Researcher: The target is a cyclic nucleotide-binding domain-containing protein from Chryseobacterium.

Target sequence: METLIKSILQHVPLSPEEIAACKSFWTEKILEKGDFLLRNGEVCRYDSYIISGVVKAFCINEENGNEEILFLAIDHWWATDIASFSKQKPSIYNIQAVEKTKLLQISHQSFQKMLREKLIWFNRIYFFS

Starting binder: MSSKEIVEKLKQLKIDMVREVVSSPKEKIEEILSRYAPELAKLVGEALKIISESGLDVEDVLKILTEIQNAESIILRIYYFFVN

Folding the sequences together gives this model.
């Protein structure tokens, strides 16, 4: 939480009321090593930002059953199937913690509420991170 | 160009793009992305060249990669939520 807010404050000052509203849209999540953030075929319901840790995004090769790594994501990276999150359609890949990982998440429902109520807030919080 | 300079350029491009997007009507956003996406691609190429040529320590490499990922993530979000 504080890391995301600090990144925003480098570019735009926020009032105490704006900081409190920002925090109300985000929740912390902890993944233990091996926990799945997203499984192939699930709808991606959260936009996730890594505070600390490592996740891998991969698909399973249907011919041999091997994991094909699409990307890794580390501290201060976004770890979201953005196509699945934006369209609320099943994901084509998996996201799994390689080690203990701490995330900030905003649900799709909260994200839509943020867009409807505070476009300026959305831009300050979302695009300056 | 130094690793610190490319990090600041990536950050500034993200800031400039977002400011232009938020100050523009929805109908203009695809045109805005069409101008900024090639600029990001150019900076990414420069950043990867710096990584490959400069013998940077791991921390500096990770800073550059982090800013690349963040800038690309922002473009994708603008595209998926305002254009597509």
């Amino acid at each position: 939480m504080e890391t995301l807010i600090k990144s925003i404050l480098q570019h735009v000052p926020l009032s105490p009321e704006e900081i409190a509203a920002c925090k109300s849209f985000w929740t912390e999540k902890i993944l233990e090593k091996g926990d799945f953030l997203l499984r192939n075929g699930e709808v991606c319901r959260y936009d996730s930002y890594i505070i600390s840790g490592v996740v891998k995004a991969f698909c399973i090769n249907e011919e041999n059953g091997n994991e094909e790594i699409l990307f890794l994501a580390i501290d201060h990276w976004w770890a979201t199937d953005i196509a699945s999150f934006s369209k609320q359609k099943p994901s084509i890949y998996n996201i799994q913690a390689v080690e203990k990982t701490k995330l900030l998440q905003i649900s799709h429902q909260s994200f839509q509420k943020m867009l409807r109520e505070k476009l300026i807030w959305f831009n300050r919080i979302y695009f300056f991170s | 160009m130094s690793s610190k300079e490319i990090v600041e350029k990536l950050k500034q491009l993200k800031i400039d793009m977002v400011r232009e997007v938020v100050s523009s009507p929805k109908e203009k956003i695809e045109e805005i992305l069409s101008r900024y996406a090639p600029e990001l691609a150019k900076l990414v190429g420069e950043a990867l060249k710096i990584i490959s040529e400069s013998g940077l320590d791991v921390e500096d490499v990770l800073k550059i990669l982090t800013e690349i990922q963040n800038a690309e993530s922002i473009i994708l979000r603008i595209y998926y939520f305002f254009v597509n």

Every structure and binding effect here is computed rather than measured.

Is mutating the binder's lysine 14 to arginine, isoleucine 15 to valine and arginine 77 to methionine a predicted downgrade?

Modeller: No, an upgrade, and it becomes the baseline. Binder position 77 trades a salt bridge with target Asp47 and contact with Trp78 for the target's Phe85, Phe111 and Trp121, keeping Ile82. Methionine plausibly suits this hydrophobic patch, but cannot take sole credit: binder Arg14 gains a hydrogen bond to the backbone of target Ile125, which binder Val15 now grazes.

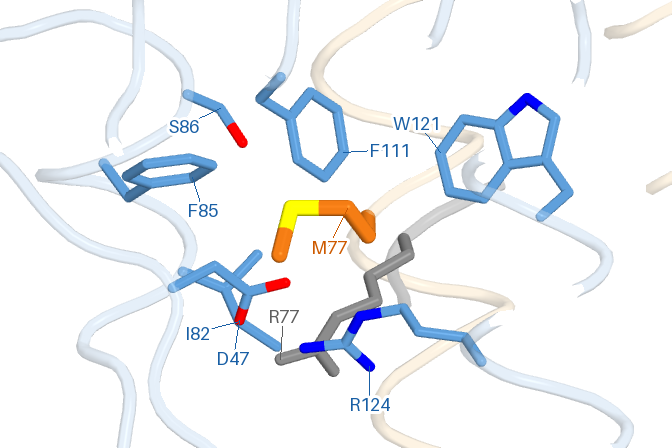
Arginine 77 to methionine, old side chain gray and new orange, with target residues including Asp47, Phe85 and Trp121 in blue. Here and below, any dashes link polar atoms that lie close in one sampled model; only those that persist from model to model count as bonds in the text.

Researcher: Is predicted binding stronger or weaker with valine 15 to tyrosine, asparagine 70 to alanine and phenylalanine 81 to methionine?

Modeller: Much weaker, with no reliable pose. Alanine cannot reproduce binder Asn70's hydrogen bonds to target His76 and Trp78, and methionine removes a ring that lay against target Phe85 and Phe111. Either loss could matter.

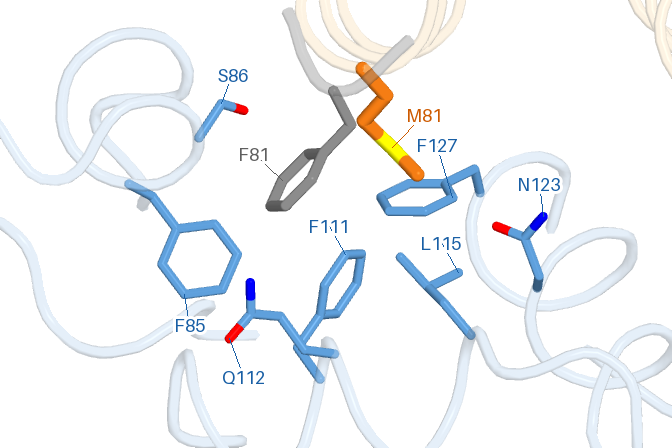
Phenylalanine 81 to methionine, near target Phe85, Phe111 and Leu115.

Researcher: Do the predictions make arginine 19 to glutamate, threonine 66 to serine and phenylalanine 82 to methionine worth pursuing?

Modeller: No, expected binding is far worse, and the placement is uncertain. In the baseline, Thr66 rests on target His76 and Trp77, and Phe82 on target Leu115 and Trp121. Removing a methyl group and a ring may loosen both patches.

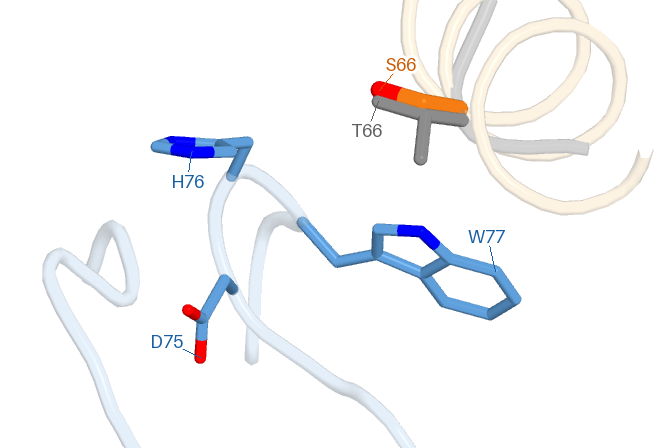
Threonine 66 to serine, overlaid on the earlier pose beside target His76 and Trp77.

Researcher: Should isoleucine 78 to valine with phenylalanine 81 to leucine count as a downgrade?

Modeller: Yes, a large predicted one. Binder position 78 still meets target Trp121, but Leu81 keeps only the target's Ser86 and Phe111, losing Phe85, Gln112 and Leu115. Leucine is hydrophobic, yet seems too small to span this surface.

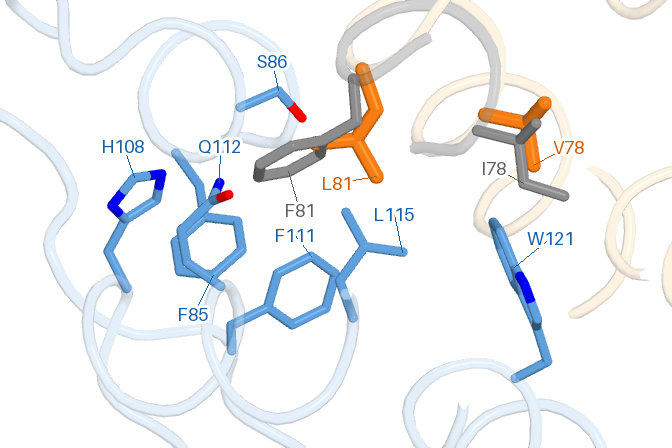
Phenylalanine 81 to leucine and isoleucine 78 to valine, with target Phe85, Phe111 and Trp121.

Researcher: Stronger or weaker for arginine 14 to glycine, isoleucine 74 to alanine and phenylalanine 81 to arginine?

Modeller: Far weaker in the prediction, which settles on no dependable arrangement. Alanine shortens a side chain that lay against target Trp121 and Arg124, arginine would bring charge to the hydrophobic patch, and glycine can destabilize a helix.

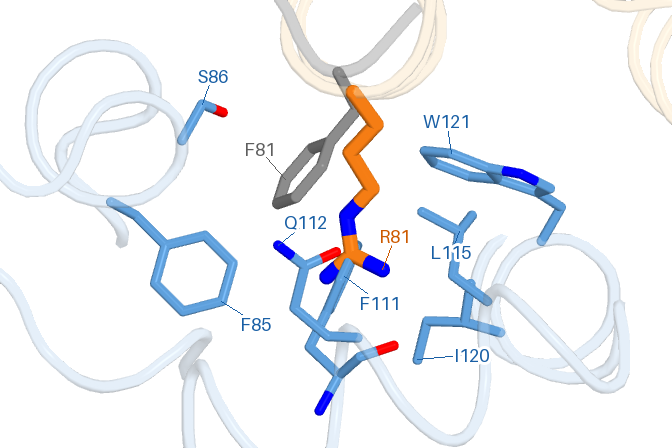
Phenylalanine 81 to arginine, overlaid on the earlier pose near target Phe85 and Phe111.

Researcher: Is the variant with arginine 19 to lysine and isoleucine 74 to methionine worth pursuing?

Modeller: Yes, it is predicted to bind better, and both mutations carry forward. Binder Lys19 rests against target His11, which arginine only brushed. Met74 keeps isoleucine's partners, target Trp121 and Arg124, while binder Val18 gains target Phe122. The fit may be closer, though neither mutation is tested alone.

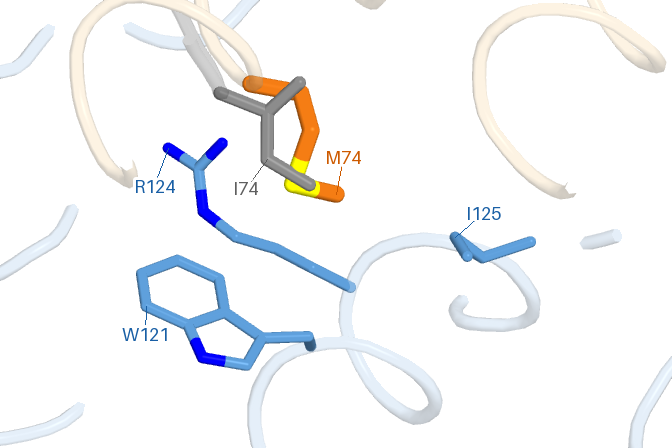
Isoleucine 74 to methionine, beside target Trp121, Arg124 and Ile125.

Researcher: Would arginine 14 to tyrosine with valine 18 to phenylalanine be a step down from that baseline?

Modeller: Yes, a steep one, as modelled. On the binder's first helix, position 14 loses its light contact with target Arg124 and Ile125. Phe18 reaches the same target residues as valine, Trp121, Phe122 and Ile125, so its bulk adds no partners and may crowd them.

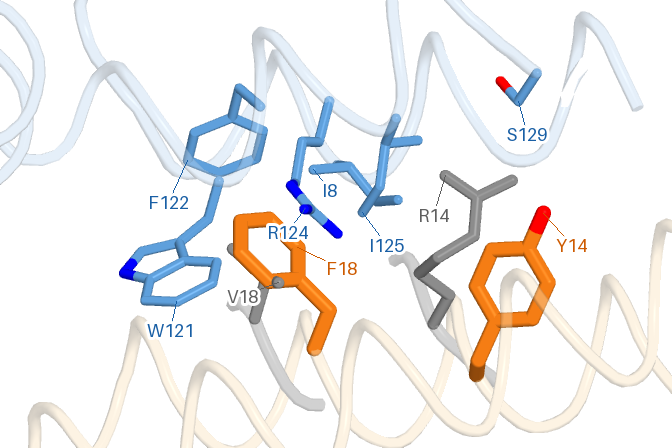
Valine 18 to phenylalanine and arginine 14 to tyrosine, near target Trp121, Phe122 and Ile125.

Researcher: Which word fits serine 73 to leucine with tyrosine 80 to tryptophan: stronger or weaker?

Modeller: Weaker, by a wide predicted margin, and without a trustworthy pose. Baseline Ser73 sits against target Trp78 and hydrogen-bonds to target Arg124, while binder Tyr80 covers target Ile82 and Ala83. Leucine lacks serine's hydroxyl, and both replacements may be too large.

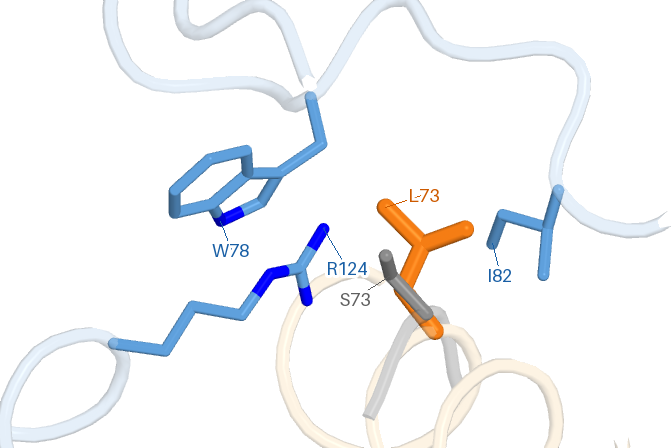
Serine 73 to leucine, overlaid on the earlier pose with target Trp78, Ile82 and Arg124.

Researcher: Is there reason to pursue glutamine 12 to leucine, leucine 76 to valine and phenylalanine 81 to valine?

Modeller: No, computed binding is much worse, and the binder cannot be placed confidently. Valine may fall short of target Ile82 from position 76 and of the hydrophobic patch from 81. Its branching also suits helices poorly.

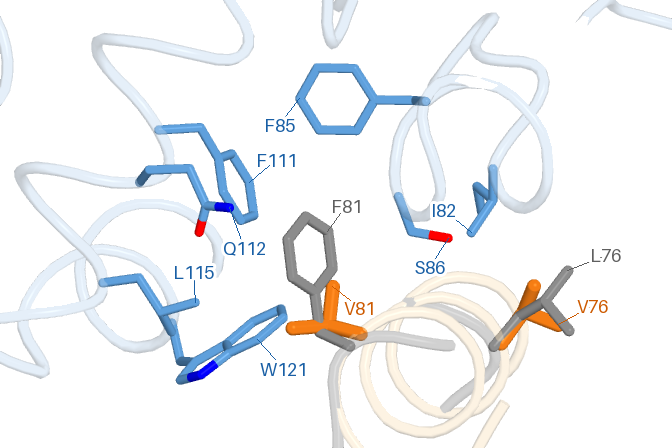
Phenylalanine 81 to valine and leucine 76 to valine, overlaid on the earlier pose near target Ile82 and Phe111.

Researcher: Is methionine 74 to lysine, alone, a downgrade?

Modeller: Yes, a severe predicted downgrade, leaving no reliable pose. Binder Met74 lies against target Trp121 and Arg124. Lysine is similarly long and flexible, so the likely problem is its positive charge in a partly buried spot beside arginine.

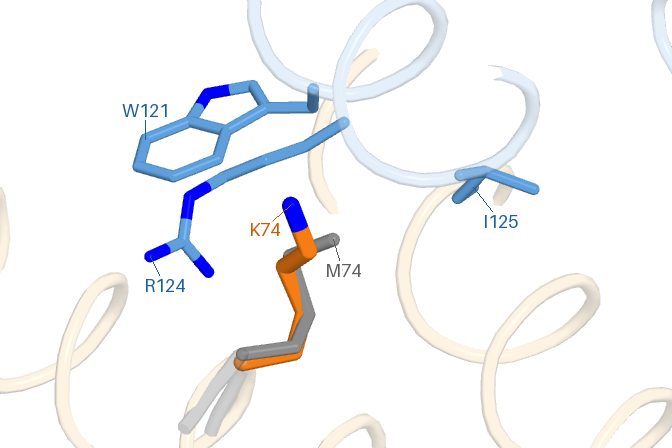
Methionine 74 to lysine, overlaid on the earlier pose beside target Trp121 and Arg124.

Researcher: Does phenylalanine 81 to tyrosine with phenylalanine 82 to tryptophan come out stronger or weaker?

Modeller: Much weaker by prediction, with the pose unresolved. Both original rings touch target Trp121. An added hydroxyl may be costly to bury and a larger ring may not fit, so staying aromatic appears insufficient.

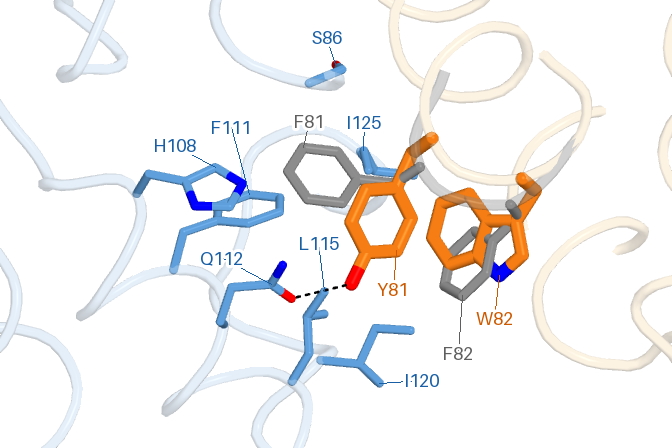
Phenylalanine 81 to tyrosine and phenylalanine 82 to tryptophan, near target Phe111 and Leu115.

Researcher: Is leucine 62 to valine with tyrosine 80 to lysine worth following up?

Modeller: No, it is expected to bind far worse, in a different pose. Binder position 80 leaves target Ile82, Ala83 and Lys87 for a salt bridge with target Asp75, and position 62 moves from target Ile74 to Ser86 and Phe111. The new charge pair apparently cannot make up for the original packing.

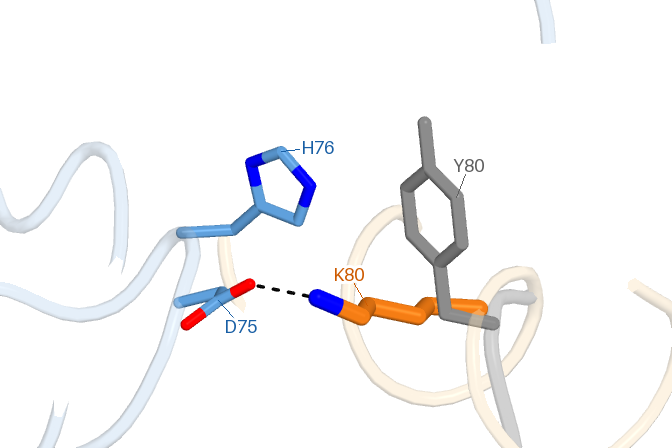
Tyrosine 80 to lysine near target Asp75 and His76, with the old binder overlaid on the new pose.

Researcher: Should lysine 42 to arginine be considered a downgrade?

Modeller: No, a predicted upgrade, and it joins the baseline. Neither side chain at this position on the binder's second helix touches the target consistently, so the contacts do not explain the gain.

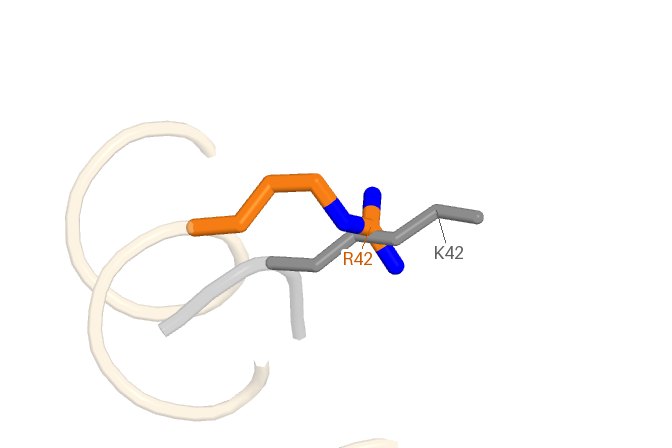
Lysine 42 to arginine, with no target residue close enough to draw.

Researcher: Stronger or weaker with leucine 62 to glutamine and leucine 65 to phenylalanine?

Modeller: Neither; predicted binding is about equal, so the baseline stays. Binder Gln62 meets target Ile74 more fully than leucine did, while position 65 still only grazes target Trp77. This edge of the interface seems tolerant of these two mutations.

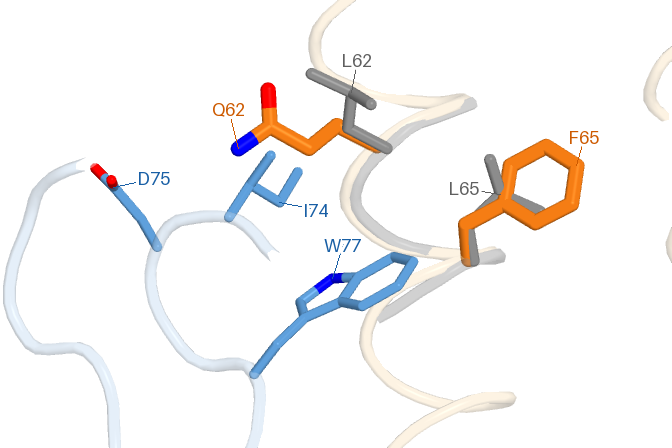
Leucine 62 to glutamine and leucine 65 to phenylalanine, beside target Ile74 and Trp77.

Researcher: Are aspartate 57 to serine, serine 73 to alanine and phenylalanine 82 to leucine worth pursuing together?

Modeller: No, modelled binding is far worse, and the pose shifts. Binder position 73 loses target Trp78 and the hydrogen bond to Arg124, meeting target Trp77 instead. Position 82 lets go of target Leu115 and Trp121, and binder Met74 also loses that tryptophan. Several supports seem to fail together.

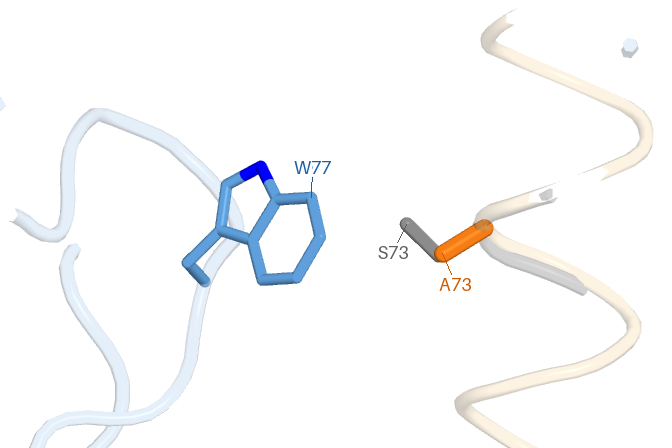
Serine 73 to alanine beside target Trp77, with the old binder overlaid on the new pose.

Researcher: Does glycine 45 to alanine rank as a downgrade?

Modeller: Yes, it is predicted to bind worse. This position on the binder's second helix has no lasting target contact before or after, so the interface offers no explanation.

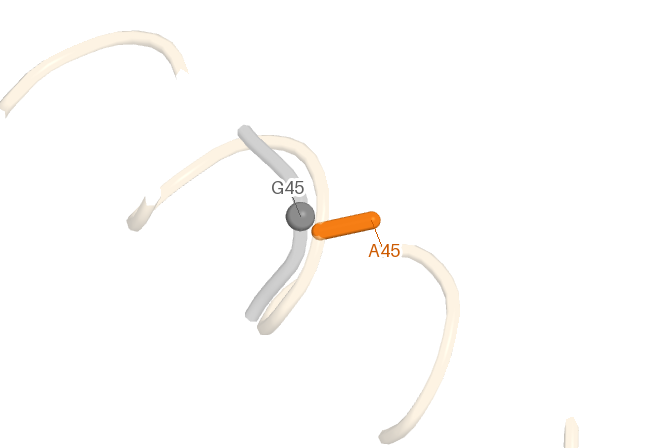
Glycine 45 to alanine, with no target residue near enough to show.

Researcher: And serine 34 to glycine, lysine 49 to arginine and serine 73 to alanine: stronger or weaker?

Modeller: Far weaker, as computed. Binder Ala73 loses target Trp78 and the hydrogen bond, merely brushing target Ile82 and Arg124, and binder Val22 loses target Phe122. The missing hydroxyl is a plausible cause, although the other two mutations, which make no steady target contact, could affect the binder's second helix.

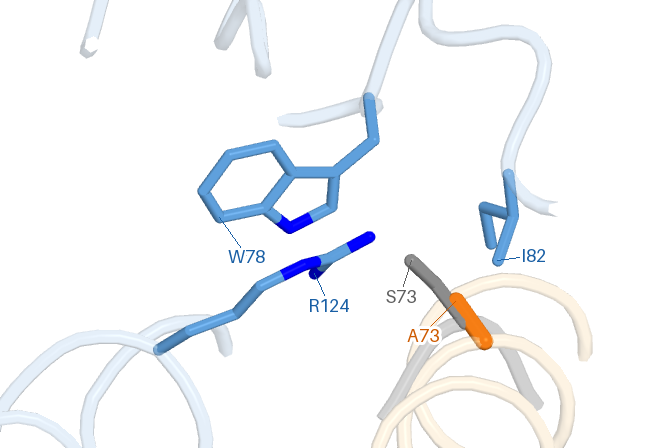
Serine 73 to alanine, with target Trp78, Ile82 and Arg124.

Researcher: Which design is best overall?

Modeller: The one combining lysine 14 to arginine, isoleucine 15 to valine, arginine 19 to lysine, lysine 42 to arginine, isoleucine 74 to methionine and arginine 77 to methionine. It is predicted to bind far better than the start, with a confidently modelled interface.

Its sequence: MSSKEIVEKLKQLRVDMVKEVVSSPKEKIEEILSRYAPELARLVGEALKIISESGLDVEDVLKILTEIQNAESMILMIYYFFVN

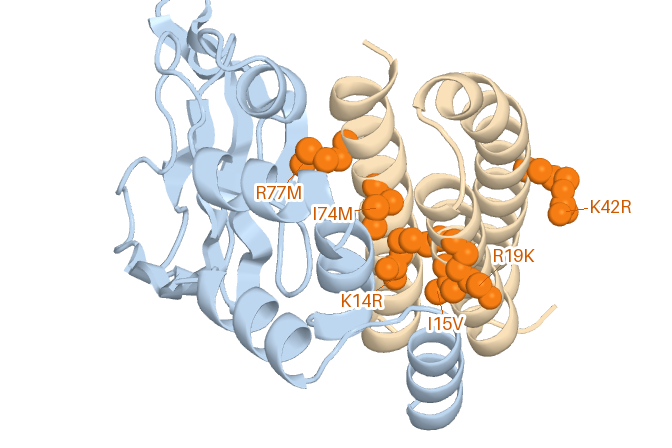
The final complex, target pale blue and binder pale orange, with side chains that differ from the start as orange spheres.

Researcher: What does this target want from a binder?

Modeller: The predictions favor a hydrophobic face on the binder's third helix: flexible Met74 and Met77, aliphatic Leu76 and Ile78, and aromatic Tyr80, Phe81 and Phe82. Together they cover the target's Ile82, Phe85, Phe111, Leu115 and Trp121.

Beside that face, they favor neutral polar side chains. Binder Thr66, Gln69 and Asn70 hydrogen-bond along target His76 to Trp78, and the small Ser73 bonds to target Arg124. On the binder's first helix, compact valines at 15, 18 and 22 extend the interface over target Ile8, Phe122 and Ile125.

The clearest thing to avoid is lysine at binder position 74, and alanine at 45 also lowers predicted binding by itself. Every variant replacing Ser73, Tyr80, Phe81 or Phe82 fares far worse. Those always carry other mutations, so the blame is uncertain, but the predictions favor keeping all four, even over chemically similar substitutes.